# Arp2/3 complex subunit 5: minibinder mutation notes

The target is actin-related protein 2/3 complex subunit 5 from Cryptophyceae, possibly one domain of it. It belongs to the complex that starts branched actin filaments.

Target sequence: MPSEDEQHRVAIQAREKQVLQLLSRPSAALKAALTDPPYSAKSPDVRKSSMKVVVKAIQGVQEKEIAGVIDELSGEEQDVLMKYLYRGLEEVEACNSLLKWHAILTEKAGVGCIMRVLADRNKL

The binder is a 65-residue minibinder, which lays two helices against the target.

Starting binder sequence: SSSLSSAERAEFRSKLREAYDILRRILRIPLRKLAERGDEEERARVRELGEEILRSLQRHIDALA

Structure prediction before any mutation:
């Protein structure tokens, strides 16, 4: 039986392939990237690989299109996205882009999103 | 909404202050690492954007005073 971390690695690899196939449809790519976050993963490298899939979807979006993409996310997807933004900042991944997304997401979802995400016990 | 009770405003403000402190700590990580790499142009942009976010949070905190 593969470990829980190995099951996550397989799922994240499949998700990355899916996201890369969807990059011409940025909202669909990001929604796919946000699917099934690996909250139960024990290994930091699993969590980092999940975050990198989200960053790929994010970096495929022109700055002027960010607001529209966020509008297509549910509230739950917006909270998951915010978790990944903080994880990417901690890993020093694409920080300019992540901070631009953070600002626009906060504008649209409100500071309540920040409070929920930072207080949530489920980490990415 | 501005119709929150005094106790609810104080609790919300306290939680926003906690979020502000956590975000400020998170932002120090990329700033330190970019300085170590010598990426001063990127570090300056990250600092500017991060400061704008923190100022926005501070304005929300102040509005609940």
């Amino acid at each position: 039986m593969p470990s829980e971390d190995e099951q996550h690695r397989v799922a994240i690899q499949a998700r990355e392939k899916q996201v890369l196939q969807l990059l011409s449809r940025p909202s669909a790519a990001l929604k796919a990237a946000l699917t099934d976050p690996p909250y139960s993963a024990k290994s930091p490298d699993v969590r980092k690989s999940s975050m990198k899939v989200v960053v790929k979807a994010i970096q495929g979006v022109q700055e002027k299109e960010i607001a529209g993409v966020i509008d297509e996310l549910s509230g739950e997807e917006q909270d998951v996205l915010m978790k990944y933004l903080y994880r990417g900042l901690e890993e020093v991944e694409a920080c300019n882009s992540l901070l631009k997304w953070h600002a626009i997401l906060t504008e649209k979802a409100g500071v309540g999103c920040i409070m929920r995400v930072l207080a949530d016990r489920n980490k990415l | 909404s501005s119709s929150l009770s005094s106790a609810e405003r104080a609790e919300f403000r306290s939680k926003l202050r906690e979020a502000y402190d956590i975000l400020r700590r998170i932002l120090r990580i990329p700033l330190r690492k970019l300085a170590e790499r010598g990426d001063e142009e990127e570090r300056a942009r990250v600092r500017e954007l991060g400061e704008e976010i923190l100022r926005s949070l501070q304005r929300h905190i102040d509005a609940l005073a």

The site is mostly helical and largely greasy. On the target, Tyr86, Leu89 and Glu90 lead into a loop at Val92. Cys95, Asn96, Leu99 and His102 follow on a helix, and Val111, Met115 and Leu118 lie further along the chain. Binder helix 1 covers Tyr86 to Val92 and reaches Met115 and Leu118, while helix 2 runs along Cys95 to His102 and touches Val111.

Structures and binding effects here are computed rather than measured, and they may be wrong. Each mutant is compared with the parent sequence, meaning the best design so far.

## Tyr86, Val111 and the Leu99–His102 stretch

The first mutant carries p.Ile26Ala, in helix 1. Binding strength for this variant seems much lower than for the parent sequence, by prediction. In the parent, binder Ile26 sits against target Tyr86 and Leu89. With alanine, the model no longer places the interface reliably, so no new contacts can be read. Alanine is probably too small to fill the space between these two side chains. The parent sequence is unchanged.

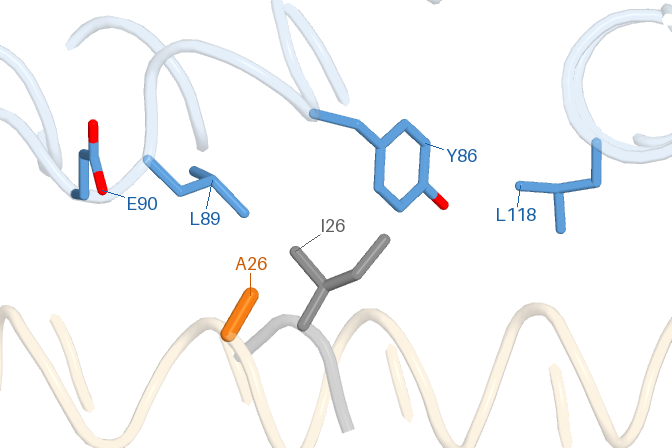
Close-up of p.Ile26Ala with target residues Tyr86, Leu89, Glu90 and Leu118; the old side chain is gray, the new one orange and the target blue. Each close-up shows one of several predicted models, with close polar atoms joined by dashes; the description keeps to bonds found in a majority of the models.

Now, when it comes to p.His60Asn, in helix 2, predicted binding to the target stays about where it was. Binder His60 rests on target Val111, and so does the asparagine that replaces it. Both side chains are polar, and the shared contact may be why the swap matters so little. The mutation is not carried forward.

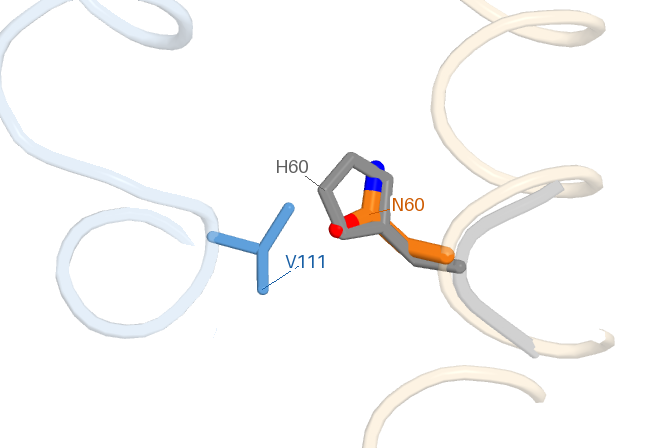
Close-up of p.His60Asn with target residue Val111.

In the p.Ile53Val variant, recognition of the target is predicted to be poorer than in the parent sequence. Binder Ile53, in helix 2, touches target Leu99 and His102. The shorter valine keeps His102 but lets go of Leu99, and binder Val46 also loses its contact with Leu99. The likely cost is greasy contact around that leucine. The parent keeps Ile53.

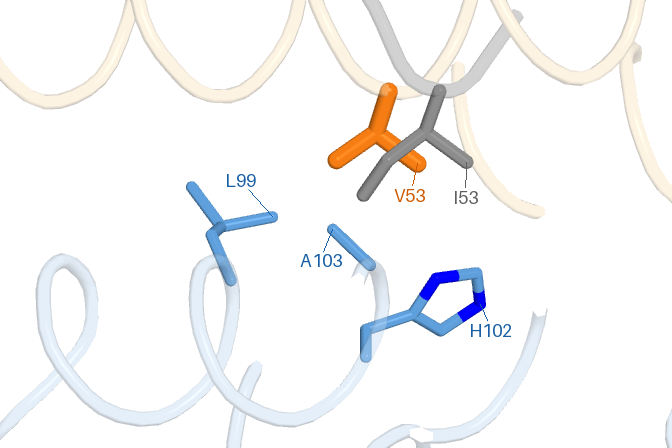
Close-up of p.Ile53Val with target residues Leu99, His102 and Ala103.

## Asn96 and Lys100

Binding strength for the p.Arg45Phe variant seems lower than for the parent sequence, according to the model. Arg45, in binder helix 2, only grazes target Asn96. Phenylalanine presses against both Asn96 and Lys100, while binder Leu49 loses its contact with Asn96. One contact is partly traded for another, but the contacts alone do not account for the drop. Arg45 stays.

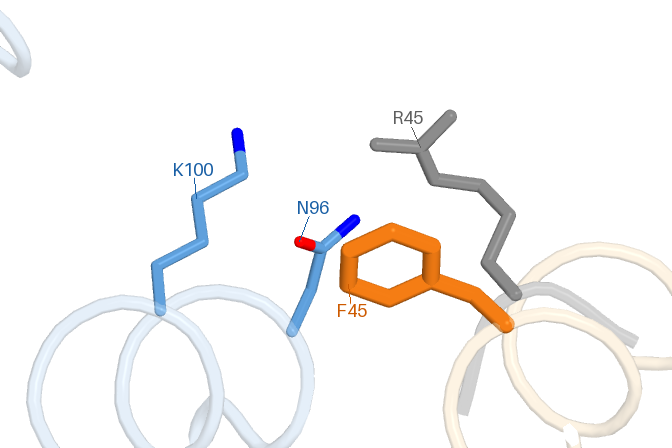
Close-up of p.Arg45Phe with target residues Asn96 and Lys100.

Now, when it comes to p.Leu49His, also in helix 2, binding to the target gets worse in the prediction. Binder Leu49 lies against target Asn96 and Leu99. Histidine makes a hydrogen bond with Asn96, still touches Leu99 and adds Lys100. A polar ring is probably a poorer partner for Leu99 than leucine is, and the new hydrogen bond does not seem to make up for it. Leu49 remains in the parent.

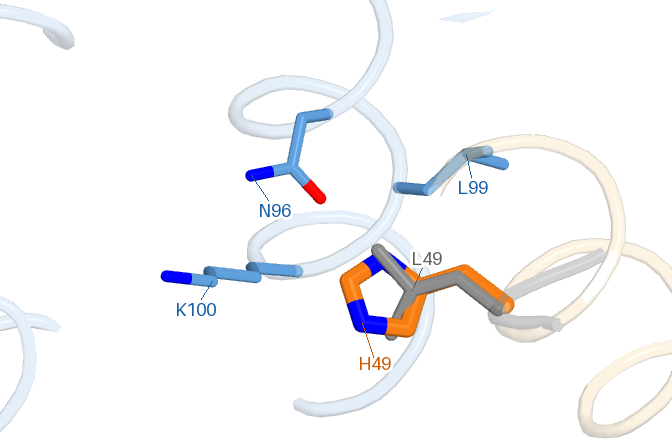
Close-up of p.Leu49His with target residues Asn96, Leu99 and Lys100.

## From the Val92 loop to Cys95 and Asn96

In the p.Leu34Thr variant, recognition of the target is predicted to be much poorer than in the parent sequence. Leu34, in binder helix 1, covers Val92 in the target's loop. With threonine, the modelled complex is too uncertain to show what replaces that contact. Threonine is smaller and more polar, so it probably covers a greasy valine less well. The mutation is dropped.

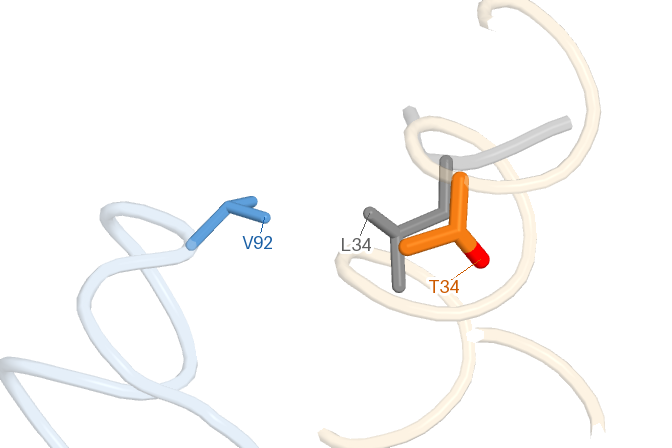
Close-up of p.Leu34Thr with target residue Val92.

The next mutant returns to helix 2 with p.Arg45Tyr. Binding strength for this variant seems much lower than for the parent sequence, again by prediction. Where Arg45 only grazes target Asn96, tyrosine sits against Asn96 and Lys100 and also hydrogen-bonds with Lys100. On paper this is a richer set of contacts, and they do not explain the loss. Like phenylalanine at this position, tyrosine gains local contact without any predicted benefit. The parent keeps its arginine.

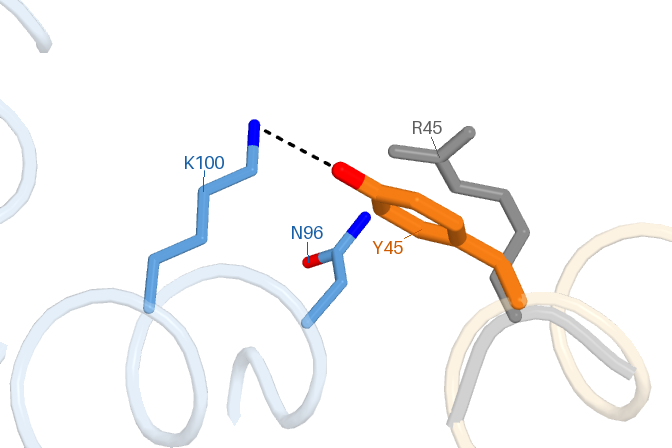
Close-up of p.Arg45Tyr with target residues Asn96 and Lys100.

Now, when it comes to p.Glu42Ser, near the start of helix 2, binding to the target gets much worse in the computed ranking. Binder Glu42 has only a marginal touch on target Cys95 and Asn96, and serine has no lasting contact at all. Elsewhere the binder gains: Lys33 hydrogen-bonds to the backbone of target Glu90, Leu49 reaches Lys100 and Ile53 reaches Ala103. The contacts therefore leave such a large drop unexplained. Glu42 is retained.

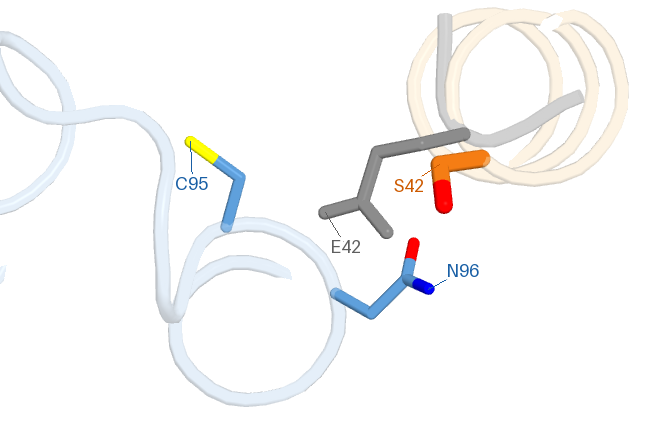
Close-up of p.Glu42Ser with target residues Cys95 and Asn96.

## Helix 1 along Met115, Tyr86 and Glu90

In the p.Leu16Asn variant, recognition of the target is predicted to be much poorer than in the parent sequence. Binder Leu16 nestles against target Val111 and Met115, both greasy. Once asparagine is there, the model gives no dependable arrangement of the interface. Putting a polar side chain among hydrophobic ones is a plausible reason. Leu16 stays in place.

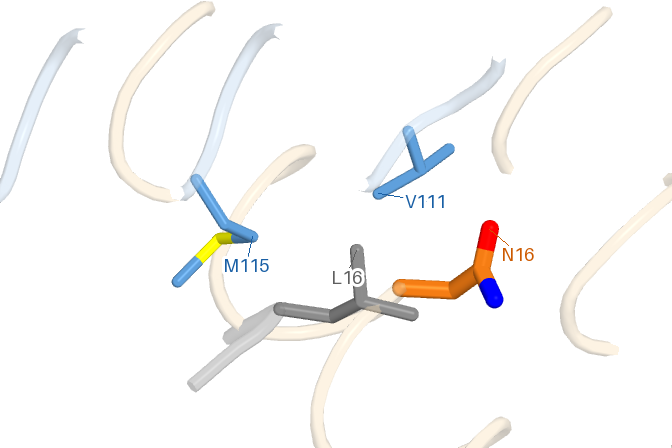
Close-up of p.Leu16Asn with target residues Val111 and Met115.

Binding strength for the p.Leu23Val variant seems higher than for the parent sequence, by prediction. Leu23 touches target Tyr86 from helix 1, and the smaller valine touches it too. Both side chains are greasy, so the character of the contact is preserved, but nothing in the contacts shows why valine should be better. The mutation is carried forward, and the parent sequence now has Val23.

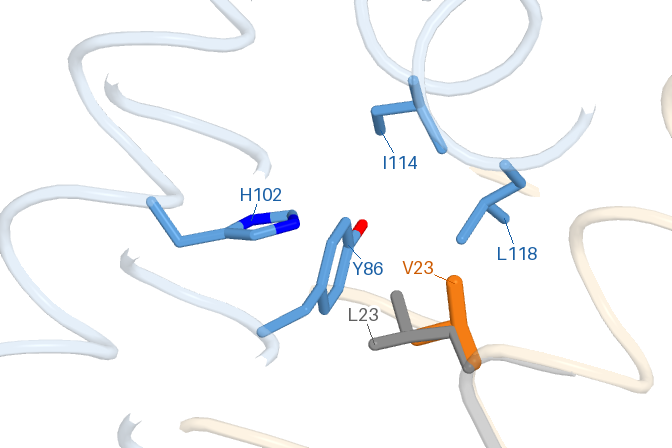
Close-up of p.Leu23Val with target residues Tyr86, His102, Ile114 and Leu118.

Now, when it comes to p.Ile29Asn in this new parent, predicted binding to the target gets worse. Binder Ile29 lies against target Glu90. Asparagine instead hydrogen-bonds to the backbone of Glu90, and binder Leu27 picks up a contact with target Leu99. Neither gain seems to compensate, perhaps because a polar side chain gives up the greasy surface that isoleucine offers. Ile29 is kept.

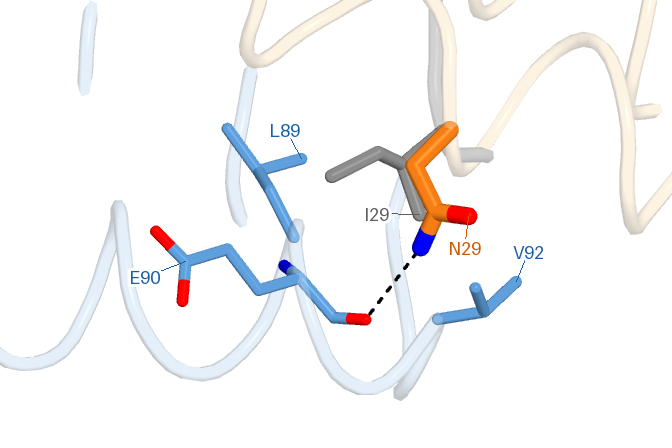
Close-up of p.Ile29Asn with target residues Leu89, Glu90 and Val92.

## The Val92 loop and the Tyr86–Leu89 turn

In the p.Leu34Trp variant, recognition of the target is predicted to be much poorer than in the parent sequence. This is the helix 1 position that covers target Val92, now given a far larger side chain. The model again loses confidence in how the partners sit, so no contact can be assigned to the tryptophan. Its bulk is the likely problem, whereas threonine at the same position is small and more polar. Leu34 remains.

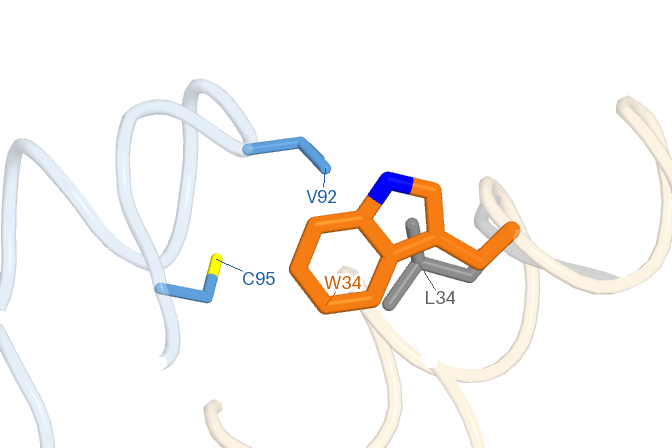
Close-up of p.Leu34Trp with target residues Val92 and Cys95.

Binding strength for the p.Pro30Ala variant seems much lower than for the parent sequence in the model. Binder Pro30 touches target Val92 and Cys95, and alanine holds only Cys95. The rest of helix 1 shifts its contacts as well. Ile22 trades Leu118 for Tyr86, Ile26 trades Tyr86 for Glu90, Ile29 loses Glu90, and Lys15 gains Ala119. The smaller side chain may simply cover Val92 too poorly, though the changes along the helix could matter as much. Pro30 stays.

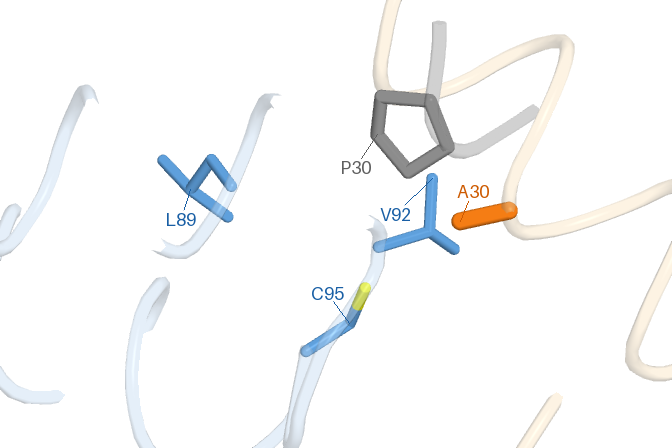
Close-up of p.Pro30Ala with target residues Leu89, Val92 and Cys95.

Now, when it comes to p.Ile26Trp, binding to the target gets much worse, by prediction. Binder Ile26 fits against target Tyr86 and Leu89, and with tryptophan the placement of the interface becomes unreliable. Alanine is probably too small here and tryptophan too large, which would suit a space sized for something like isoleucine. The parent sequence does not change.

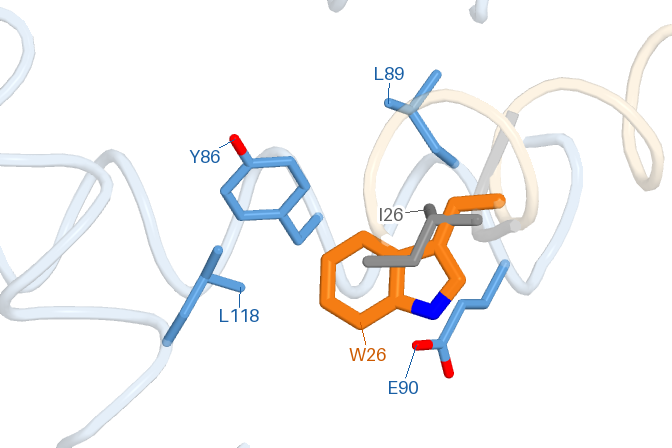
Close-up of p.Ile26Trp with target residues Tyr86, Leu89, Glu90 and Leu118.

## His102, the outer face of helix 1 and Met115

In the p.Ile53Val variant, now tested alongside Val23, recognition of the target is predicted to be improved over the parent sequence. As before, valine keeps target His102 and gives up Leu99. This time binder Leu57 also loses its contact with Val111. The same mutation ranks lower when Leu23 is present, so its effect seems to depend on the rest of the binder, and the contacts do not show how. Val53 joins Val23 in the parent.

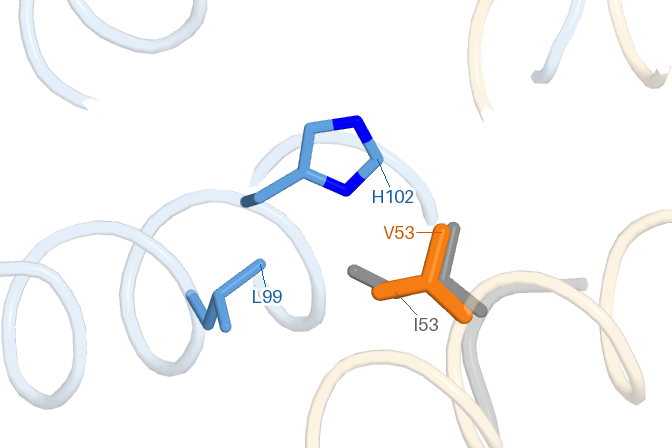
Close-up of p.Ile53Val with target residues Leu99 and His102.

Binding strength for the p.Glu18Phe variant seems higher than for the parent sequence, as computed. Glu18 is in helix 1 but has no steady contact with the target, and neither does the phenylalanine. The change swaps a negative charge for a large greasy ring, yet no contact with the target explains the gain. Phe18 is carried forward.

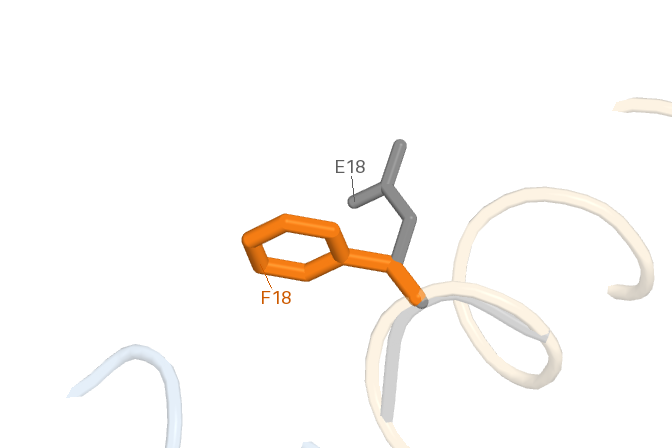
Close-up of p.Glu18Phe, with no target residue close enough to be drawn.

Now, when it comes to p.Phe12Asn, near the start of helix 1, predicted binding to the target gets worse. Binder Phe12 sits against target Met115, while asparagine scarcely reaches it. Losing a large greasy ring beside a greasy methionine is a likely reason. Phe12 stays.

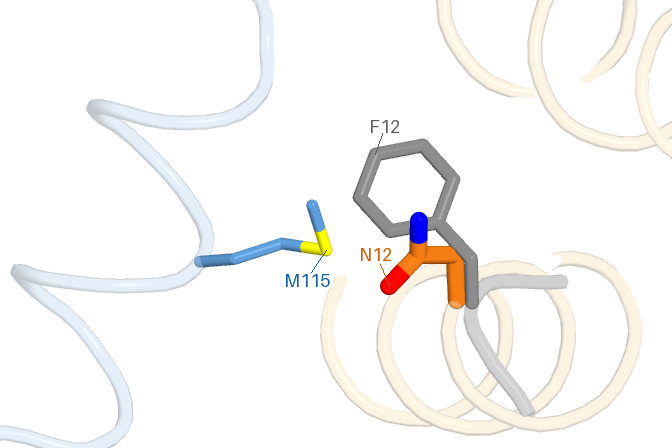
Close-up of p.Phe12Asn with target residue Met115.

## The resulting design

The best design overall is the parent sequence carrying p.Leu23Val + p.Ile53Val + p.Glu18Phe. It is predicted to bind far better than the starting design, and its modelled interface is confident.

Final binder sequence: SSSLSSAERAEFRSKLRFAYDIVRRILRIPLRKLAERGDEEERARVRELGEEVLRSLQRHIDALA

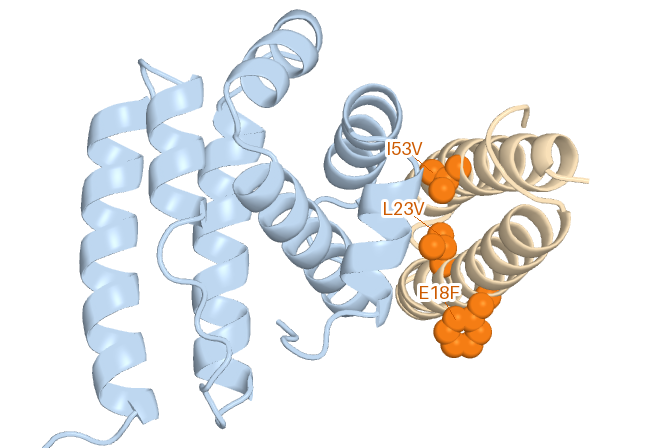
The whole final complex, with the target in pale blue, the binder in pale orange and the side chains that differ from the start as orange spheres.

## What this target wants from a binder

The predictions favor a greasy helix 1 with side chains of the right size. Ile26 against target Tyr86 and Leu89, and Leu34 against Val92, each fail when replaced by something smaller or by tryptophan. Leu16 and Phe12 serve the Val111 and Met115 region, where asparagine is disfavored at either position. Ile29 beside Glu90 also outranks asparagine, even though asparagine gains a hydrogen bond. Pro30 is preferred to alanine next to Val92 and Cys95, and valine is preferred to leucine at position 23, facing Tyr86.

On helix 2, the predictions favor leucine over histidine at position 49, against Asn96 and Leu99. Valine at position 53, facing His102, is favored only once Val23 is present. Position 60, on Val111, accepts histidine or asparagine about equally.

Some preferences have no clear basis in the contacts. Arg45 outranks both aromatic replacements, Glu42 outranks serine, and Phe18 outranks glutamate without touching the target. Binder Ile22, Lys33 and Val46 also contact the target, but no mutation tests them directly.

What the predictions advise against is polar side chains in the greasy contacts of helix 1, tryptophan at positions 26 and 34, and aromatic rings at position 45. More broadly, an added contact or hydrogen bond is not a reliable sign of stronger predicted binding here.